The target was the Killer protein from Alphaproteobacteria, with the sequence: MIKSFRDKRTAALAEGTAPKGVSTDIARRAVVKLFLIDTATRIEDLRVPPGNELEKLKGDRAGQHSIRVNRQWRICFVWRDGDAYETELVDYHS

The starting antibody Fv, its heavy (HC) and light (LC) chains each numbered sequentially, was: VH: QVQLQQPGAELVKPGASVKLSCKASGYTFTNYAMHWVKQRPGRGLEWIGRIYPEKGNTAYNEKFKSKATLQVDKPSSTAYMQLSSLTSEDSAVYYCARSYGGIFGAFAYWGQGTTLTVSS VL: QAVVTQESALTTSPGETVTLTCRSSTGALVVGQSANWVQEKPDHLFTGLIGGTSNRYPGVPARFSGSLIGDKAALTITGGQTEDEAIYFCALVSLSSSVFGGGTKLTVL

Predicted complex (target, then binder):
């Protein structure tokens, strides 16, 4: 389950507000991915669908996971004891 | 197994109040939203409101704000809905329904419903 | 307040594909809003099928799928079974509000 958000932008997205610089289509896809994170009980649940491209992050984000929204956007989060913390919509610029 | 147990029926007089119960089992009660839904014969479903048991925070359908009060008892894992100033329009089947996730996925698991009859 | 509209009745046959639709009077779903689908069988037996517009709940048969088609939410039953004869409600759900449609009676002959 989602237990916290990293920033106000991602929290507002979950409440139905598209962030500045994020199209309504991308915002809708991101909410679908937030739904998947909120309903997962194990990190492995997020390997499906395979388009999530579940990834354990390195470097500055070591200890986080991400799932893909599109080629530009990912949702990053800390997975701990079946829950997601610091959940964040992140611009990966690709 | 997620189970939501509701009394089968309640018979009450007009002008009274009633407190309908929904006893949860098979999961951590405080982690999931509980919704309440009204069904009248030959009519559709009406969402009454939602309570999040951890903090007791609520959201209501505006139509029901002066009629319904949602509460929880954490120790007994029981959700309650109090209906006040009962009229014949309140005769219906009332369901509790749990969310699938903590935030998202409403109406995943349902109680069997309580048939409320308001009889003069 | 938005009105949610569904077909009042549909008829299908075993093995056929049928699609139920759900439309808001306000047009396309907004960002925080999703479609949820619920099945009602006799004796008030309610089962959640789909949430978040396209996410099938655990234990729901794979023949049930949810999608968006234009401004409408859709429930598709691929290869319908006789036991799928039921009333299907959609609800348009946000964190603060939920609005049910009138329900679609699906007959399987």
């Amino acid at each position: 389950m989602i237990k916290s958000f990293r920033d106000k932008r991602t929290a507002a997205l979950a409440e139905g507000t598209a962030p500045k610089g994020v199209s309504t289509d991308i915002a809708r896809r991101a909410v679908v991915k937030l739904f998947l994170i909120d309903t997962a009980t194990r990190i492995e649940d997020l390997r499906v669908p395979p388009g999530n491209e579940l990834e354990k992050l390195k470097g500055d984000r070591a200890g986080q996971h991400s799932i893909r929204v599109n080629r530009q956007w990912r949702i990053c989060f800390v997975w701990r004891d079946g829950d997601a913390y610091e959940t964040e919509l992140v611009d990966y610029h690709s | 197994q997620v189970q939501l147990q509701q009394p089968g029926a309640e018979l009450v007089k007009p002008g009274a109040s009633v407190k309908l119960s929904c006893k949860a089992s098979g999961y951590t009660f405080t982690n999931y939203a509980m919704h309440w839904v009204k069904q009248r014969p030959g009519r559709g479903l009406e969402w009454i409101g939602r309570i999040y048991p951890e903090k007791g925070n609520t959201a209501y359908n505006e139509k029901f704000k002066s009629k319904a009060t949602l509460q929880v008892d954490k120790p007994s894992s029981t959700a309650y809905m109090q209906l006040s100033s009962l009229t014949s329009e309140d005769s219906a089947v009332y369901y509790c329904a749990r969310s699938y996730g903590g935030i998202f996925g409403a109406f995943a698991y349902w109680g069997q419903g309580t048939t409320l009859t308001v009889s003069s | 307040q938005a009105v949610v509209t569904q077909e009042s009745a549909l008829t299908t046959s075993p093995g056929e594909t049928v699609t139920l639709t759900c439309r808001s009077s306000t047009g396309a779903l907004v960002v925080g809003q999703s479609a949820n689908w619920v099945q009602e069988k006799p004796d008030h037996l309610f089962t959640g099928l789909i949430g978040g517009t396209s996410n099938r709940y655990p234990g729901v048969p794979a023949r049930f799928s949810g999608s968006l088609i234009g401004d409408k939410a859709a429930l598709t039953i691929t290869g319908g079974q006789t036991e799928d004869e039921a009333i299907y409600f959609c609800a348009l759900v946000s964190l603060s509000s939920s609005v049910f449609g009138g329900g679609t009676k699906l007959t399987v002959l």

All structures and effects on binding described here were computed, and none was tested experimentally.

## Candidate 1: HC G102R/G105L

Two CDR-H3 glycines were replaced: HC G102, whose backbone hydrogen-bonded to target D38, and HC G105, which grazed target F35. Looking at HC G102R/G105L, the predicted binding verdict was unfavorable, and the starting design remained the parent sequence.

The antibody adopted a different pose, with HC R102 against target F5 and HC L105 just reaching target D38 and T39. The larger side chains may not have fitted the original arrangement, costing position 102 its hydrogen bond.

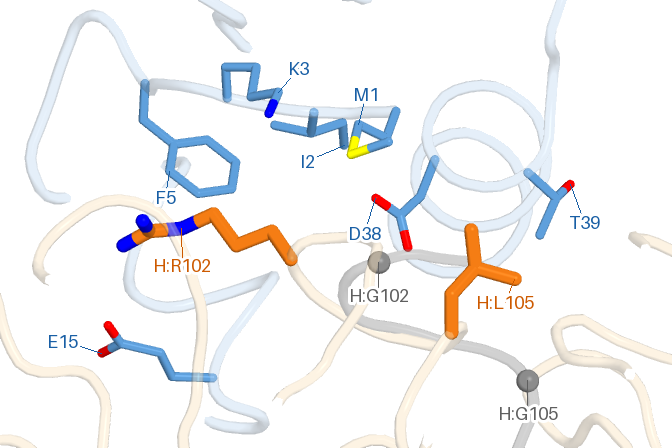
HC G102R/G105L with target M1, F5, D38 and T39, showing old side chains in gray, new ones in orange and target residues in blue. Here and below, any dashes link polar atoms that lie close in one sampled model; a bond that most other predictions lack is treated as absent in the text.

## Candidate 2: HC Y32F and LC Y57L

HC Y32 in CDR-H1 rested on target M1, while LC Y57 in CDR-L2 brushed target F35. For the variant carrying HC Y32F and LC Y57L, the predicted strength of binding shrank sharply, and both substitutions were discarded.

No reliable pose emerged, so the loss of the HC hydroxyl could not be weighed against that of the LC ring.

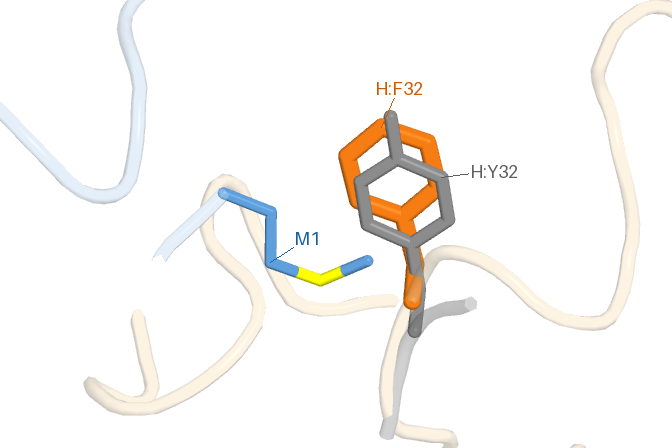
HC Y32F with target M1.

## Candidate 3: HC G102Y/F104R

Both CDR-H3 residues made backbone hydrogen bonds to target D38, and HC F104 also nestled among target A14, L34, F35 and D38. For binding to the target, HC G102Y/F104R was predicted to be very harmful, and the parent sequence was kept.

The complex could not be modeled with confidence. A charged arginine would plausibly suit this largely nonpolar helical patch poorly, although the bulky tyrosine may also have contributed.

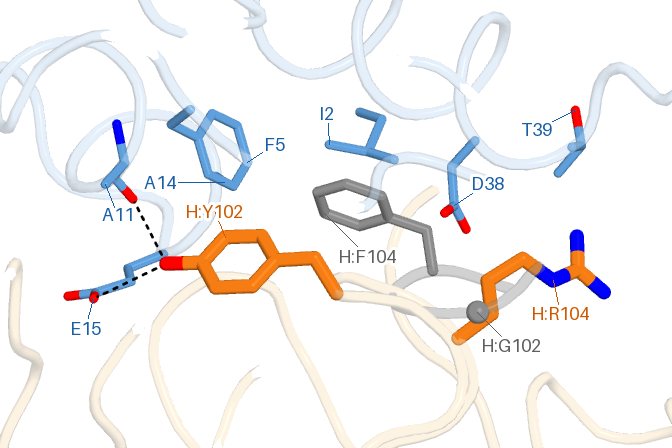
HC G102Y/F104R with target F5, A14, E15 and D38.

## Candidate 4: HC Y32W/G102A/G105D and LC V30T

HC Y32 contacted target M1, HC G102 bonded to target D38, and HC G105 and LC V30 (CDR-L1) lightly touched target F35 and R28, respectively. In this binder, HC Y32W/G102A/G105D with LC V30T greatly reduced predicted binding, and none was retained.

The pose was too uncertain to assign contacts or a cause. Removing two glycines may have restricted CDR-H3, and the added aspartate may have repelled target D38.

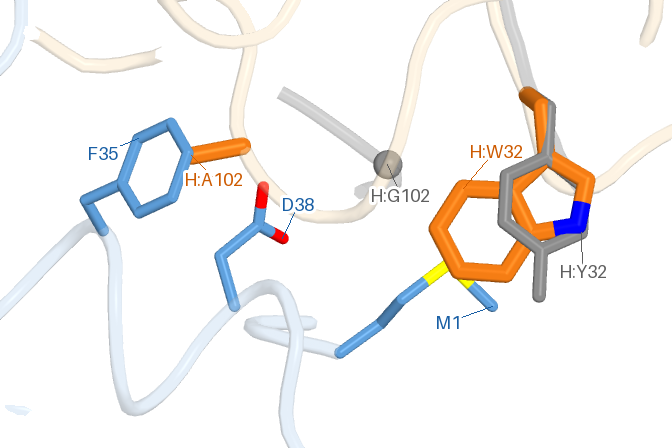
HC Y32W/G102A, superimposed on the parent pose, with target M1, F35 and D38.

## Candidate 5: HC N31S/Y100T

HC N31 in CDR-H1 lay against target M1 and hydrogen-bonded to target K3, while HC Y100 in CDR-H3 leaned on target T39. With HC N31S/Y100T, the binder was predicted to hold the target far less tightly, and the parent sequence stood.

No dependable placement was found. The shorter side chains might have failed to reach their partners, but their effects were not separated here.

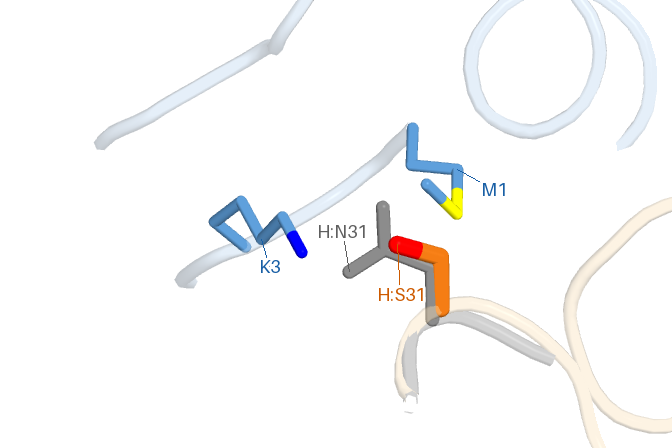
HC N31S, superimposed on the parent pose, with target M1 and K3.

## Candidate 6: HC G101S/I103Q

In CDR-H3, HC G101 skimmed target M1, D38 and T39, and HC I103 met target D38 through both packing and a backbone hydrogen bond. Looking at HC G101S/I103Q, the computed binding verdict was strongly unfavorable, and the pair was dropped.

The binding geometry remained unresolved. Exchanging a nonpolar isoleucine for a flexible, polar glutamine was one possible cause, though the serine could have played a part.

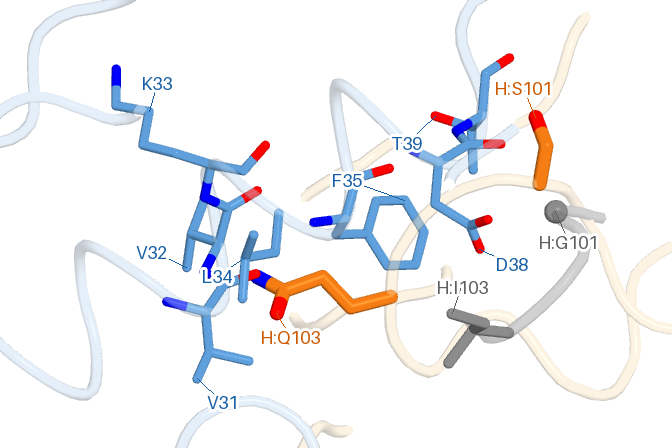
HC G101S/I103Q, overlaid on the parent pose, with target L34, F35, D38 and T39.

## Candidate 7: HC G101E

HC G101, with its faint contacts to target M1, D38 and T39, was next changed alone. For the HC G101E variant, the modeled strength of binding fell steeply, so glycine stayed.

Again there was no trustworthy pose. A long acidic side chain so close to target D38 would probably bring both crowding and charge repulsion.

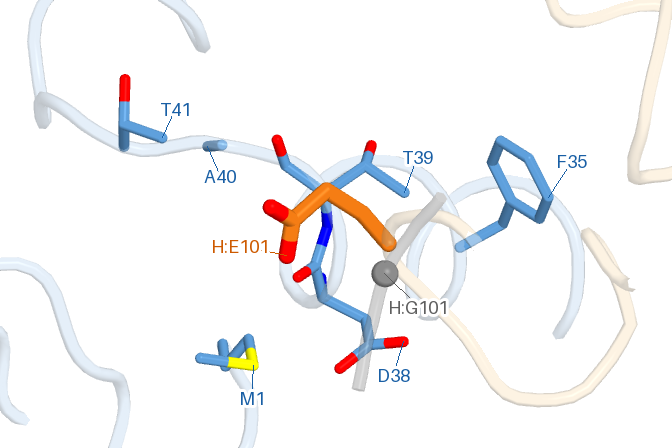
HC G101E, overlaid on the parent pose, with target M1, F35, D38 and T39.

## Candidate 8: LC G32L

LC G32 in CDR-L1 made only marginal contact with target G16. For binding to the target, LC G32L was predicted to be beneficial, and this candidate became the parent sequence.

The leucine spread across target G16, T17, A18 and A27, probably filling space that glycine had left empty. In CDR-L3, LC S94 gained packing and LC S96 a hydrogen bond with target E15, while LC L95 formed a backbone-to-backbone hydrogen bond with target A14. These gains apparently outweighed the lost hydrogen bonds from HC N31 to target K3 and LC L29 to target R28, and the lost contact between LC V31 and target A27.

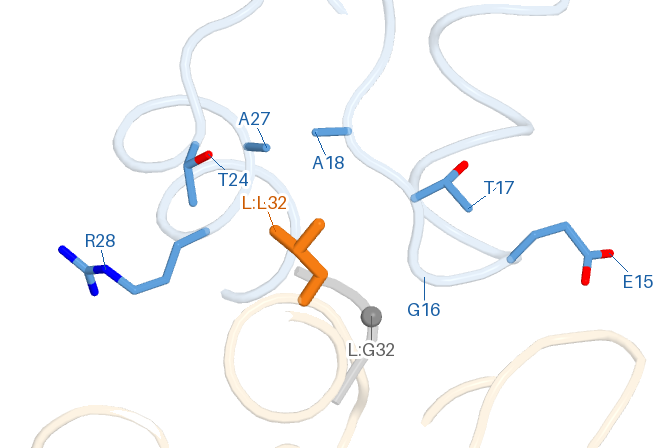
LC G32L with target G16, T17, A18 and A27.

## Candidate 9: HC Y100T

The CDR-H3 tyrosine resting on target T39 was now replaced on its own. In this binder, HC Y100T substantially reduced expected binding and was not carried forward.

The threonine had no consistent target partner. HC Y32 also lost its packing with target M1, and HC I103 with target I2 and F5, suggesting that the beta-branched residue had disturbed the loop and its surroundings.

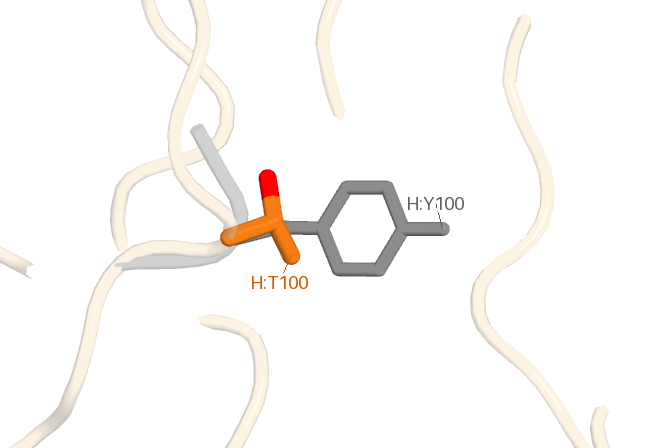
HC Y100T, with the parent binder laid onto the new pose and no target residue near enough to draw.

## Candidate 10: HC Y100S and LC L29G

HC Y100 lay against target T39, and LC L29 in CDR-L1 now only grazed target G16. With HC Y100S and LC L29G, the binder was predicted to bind much more tightly, and both entered the parent sequence.

HC S100 scarcely reached target M1, and LC G29 made no lasting contact. Elsewhere, LC S34 gained target F35, LC N55 moved from target F35 to T39, and LC L95 gained target F5, while HC Y32 lost its packing with target M1 and HC G102 its bond to target D38. The benefit was probably indirect, with smaller residues letting the loops resettle, and could not be assigned to either substitution.

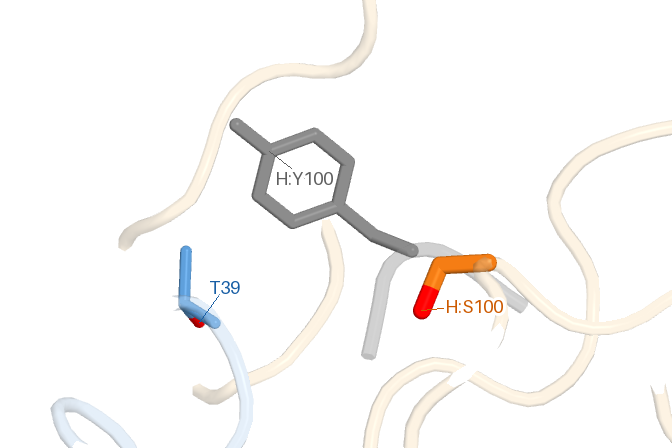
HC Y100S with target T39.

## Candidate 11: HC I103Y and LC V31A

HC I103 sat against target I2 and F5 with its backbone bonded to target D38, and LC V31 in CDR-L1 contacted target R28. Looking at HC I103Y with LC V31A, the modeled binding verdict was highly unfavorable, and neither was kept.

HC Y103 preserved the hydrogen bond but lost the nonpolar packing, whereas LC A31 still met target R28. This suggested that tyrosine fitted the isoleucine's site poorly, without excluding a cost from the alanine.

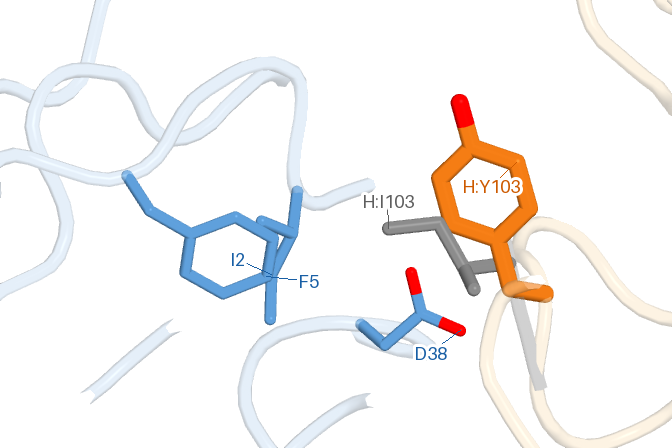
HC I103Y with target I2, F5 and D38.

## Candidate 12: LC L32Q/N55K

LC L32 covered target G16, T17, A27 and R28, and LC N55 in CDR-L2 abutted target T39. For the LC L32Q/N55K variant, the computed strength of binding shrank greatly, leaving the parent sequence unchanged.

The antibody could not be placed reliably. Glutamine may have weakened the leucine's nonpolar packing, or lysine may have introduced an unpaired charge.

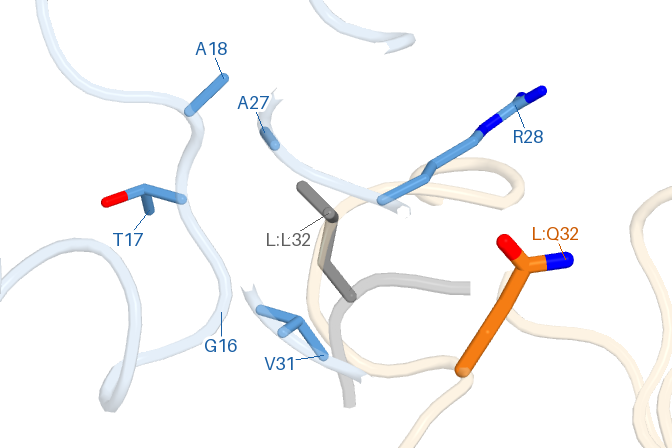
LC L32Q, superimposed on the parent pose, with target G16, T17, A27 and R28.

## Candidate 13: HC S100Y/G101S

HC S100 brushed target M1, and HC G101 brushed target M1 and K3. For binding to the target, HC S100Y/G101S was predicted to be essentially inconsequential, and the parent sequence was retained.

The restored tyrosine found no stable contact, HC S101 lightly touched target D38 and T39, and LC N55 lost its packing with target T39. In this background, position 100 apparently accepted either tyrosine or serine, and position 101 had room for a small side chain.

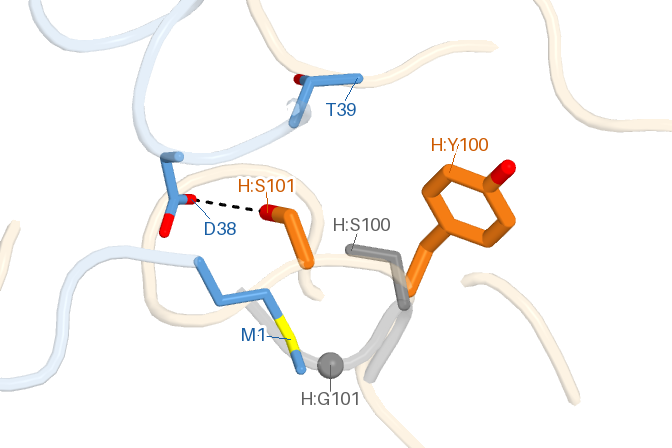
HC S100Y/G101S with target M1, D38 and T39.

## Candidate 14: HC N57D/S100Y/G101S/G102N

The preceding pair was combined with substitutions at HC N57 in CDR-H2, which had no regular target contact, and HC G102, which grazed target M1 and D38. In this binder, HC N57D/S100Y/G101S/G102N boosted predicted binding, giving a new parent sequence.

HC S101 now packed against and hydrogen-bonded to target D38. HC N102 lay on target M1 and K3, bonded to the backbone of target I2, and used its own backbone to bond to target D38. HC I103 also gained packing with target D38, although LC N55 and L95 lost theirs with target T39 and F5, respectively. HC Y100 only skimmed target M1 and T39, and HC D57 remained unengaged.

Comparison with candidate 13 pointed to HC N57D/G102N. The contacts made the asparagine the likelier contributor, its compact amide suiting an exposed backbone, but it was never tested alone.

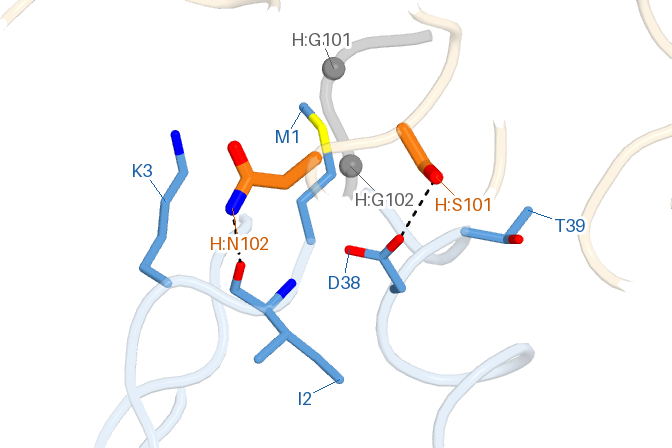
HC G101S/G102N with target M1, I2, K3 and D38.

## Candidate 15: HC F104M and LC L32Y

HC F104 occupied the patch formed by target A14, L34, F35 and D38, bonding to the last through its backbone, while LC L32 spanned target G16, T17, A18, A27 and R28. With HC F104M and LC L32Y, the binder was expected to bind far less tightly, and both were rejected.

In a shifted pose, HC M104 met target V31, V32 and F35 and lacked the hydrogen bond. LC Y32 traded target R28 for P19, and LC Q33 gained target G16. Also lost were the packing of HC N102 with target K3 and LC S34 with target F35, and the backbone bond from LC S96 to target E15. Removing one aromatic ring or adding the other may have displaced the interface.

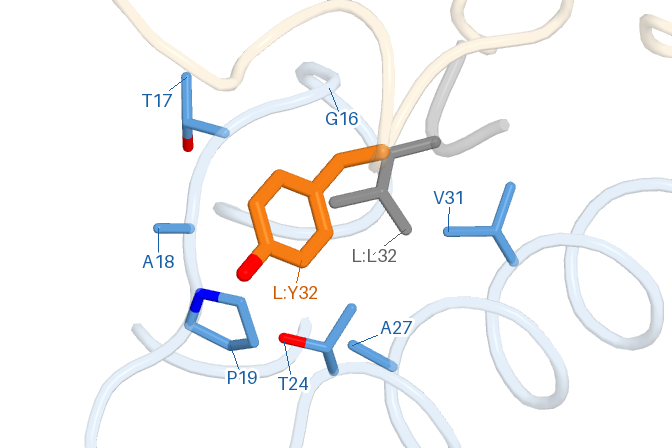
LC L32Y with target G16, T17, A18, P19 and A27.

## The resulting design and the target's preferences

Candidate 14 was the best overall, with a confidently modeled interface and far better predicted binding than the start. It carried HC N57D/G101S/G102N and LC L29G/G32L: VH: QVQLQQPGAELVKPGASVKLSCKASGYTFTNYAMHWVKQRPGRGLEWIGRIYPEKGDTAYNEKFKSKATLQVDKPSSTAYMQLSSLTSEDSAVYYCARSYSNIFGAFAYWGQGTTLTVSS VL: QAVVTQESALTTSPGETVTLTCRSSTGAGVVLQSANWVQEKPDHLFTGLIGGTSNRYPGVPARFSGSLIGDKAALTITGGQTEDEAIYFCALVSLSSSVFGGGTKLTVL

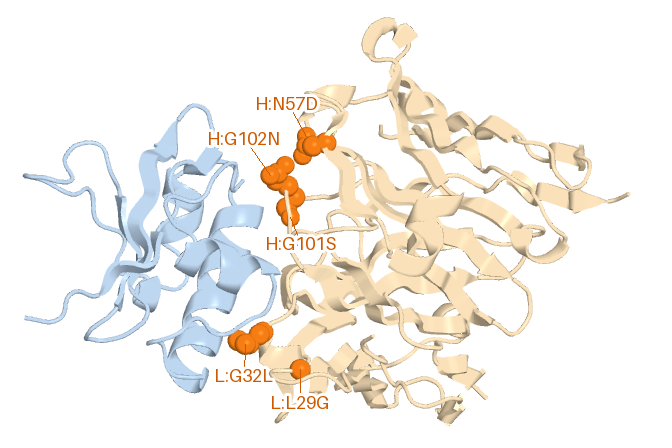
The final complex, with the target in pale blue, the binder in pale orange and side chains that differ from the start as orange spheres.

The predictions favored a CDR-H3 that surrounded target D38 with hydrogen bonds, largely from its backbone. This went with a small polar residue at HC 101, a compact amide at HC 102, an aliphatic side chain at HC 103 against target I2 and F5, and phenylalanine at HC 104 against target A14, L34 and F35. On the light chain, they favored leucine at LC 32 over target G16 to A18 and A27, the only gain isolated by a single substitution, supported by LC S94, L95 and S96 at target A14 and E15.

The clearest choices to avoid were glutamate at HC 101 and threonine at HC 100, each disfavored alone. Bulky residues at HC 102 and replacements of HC Y32, I103, F104, G105 or LC L32 also accompanied weaker predicted binding, but only in combinations, so their individual costs remained uncertain.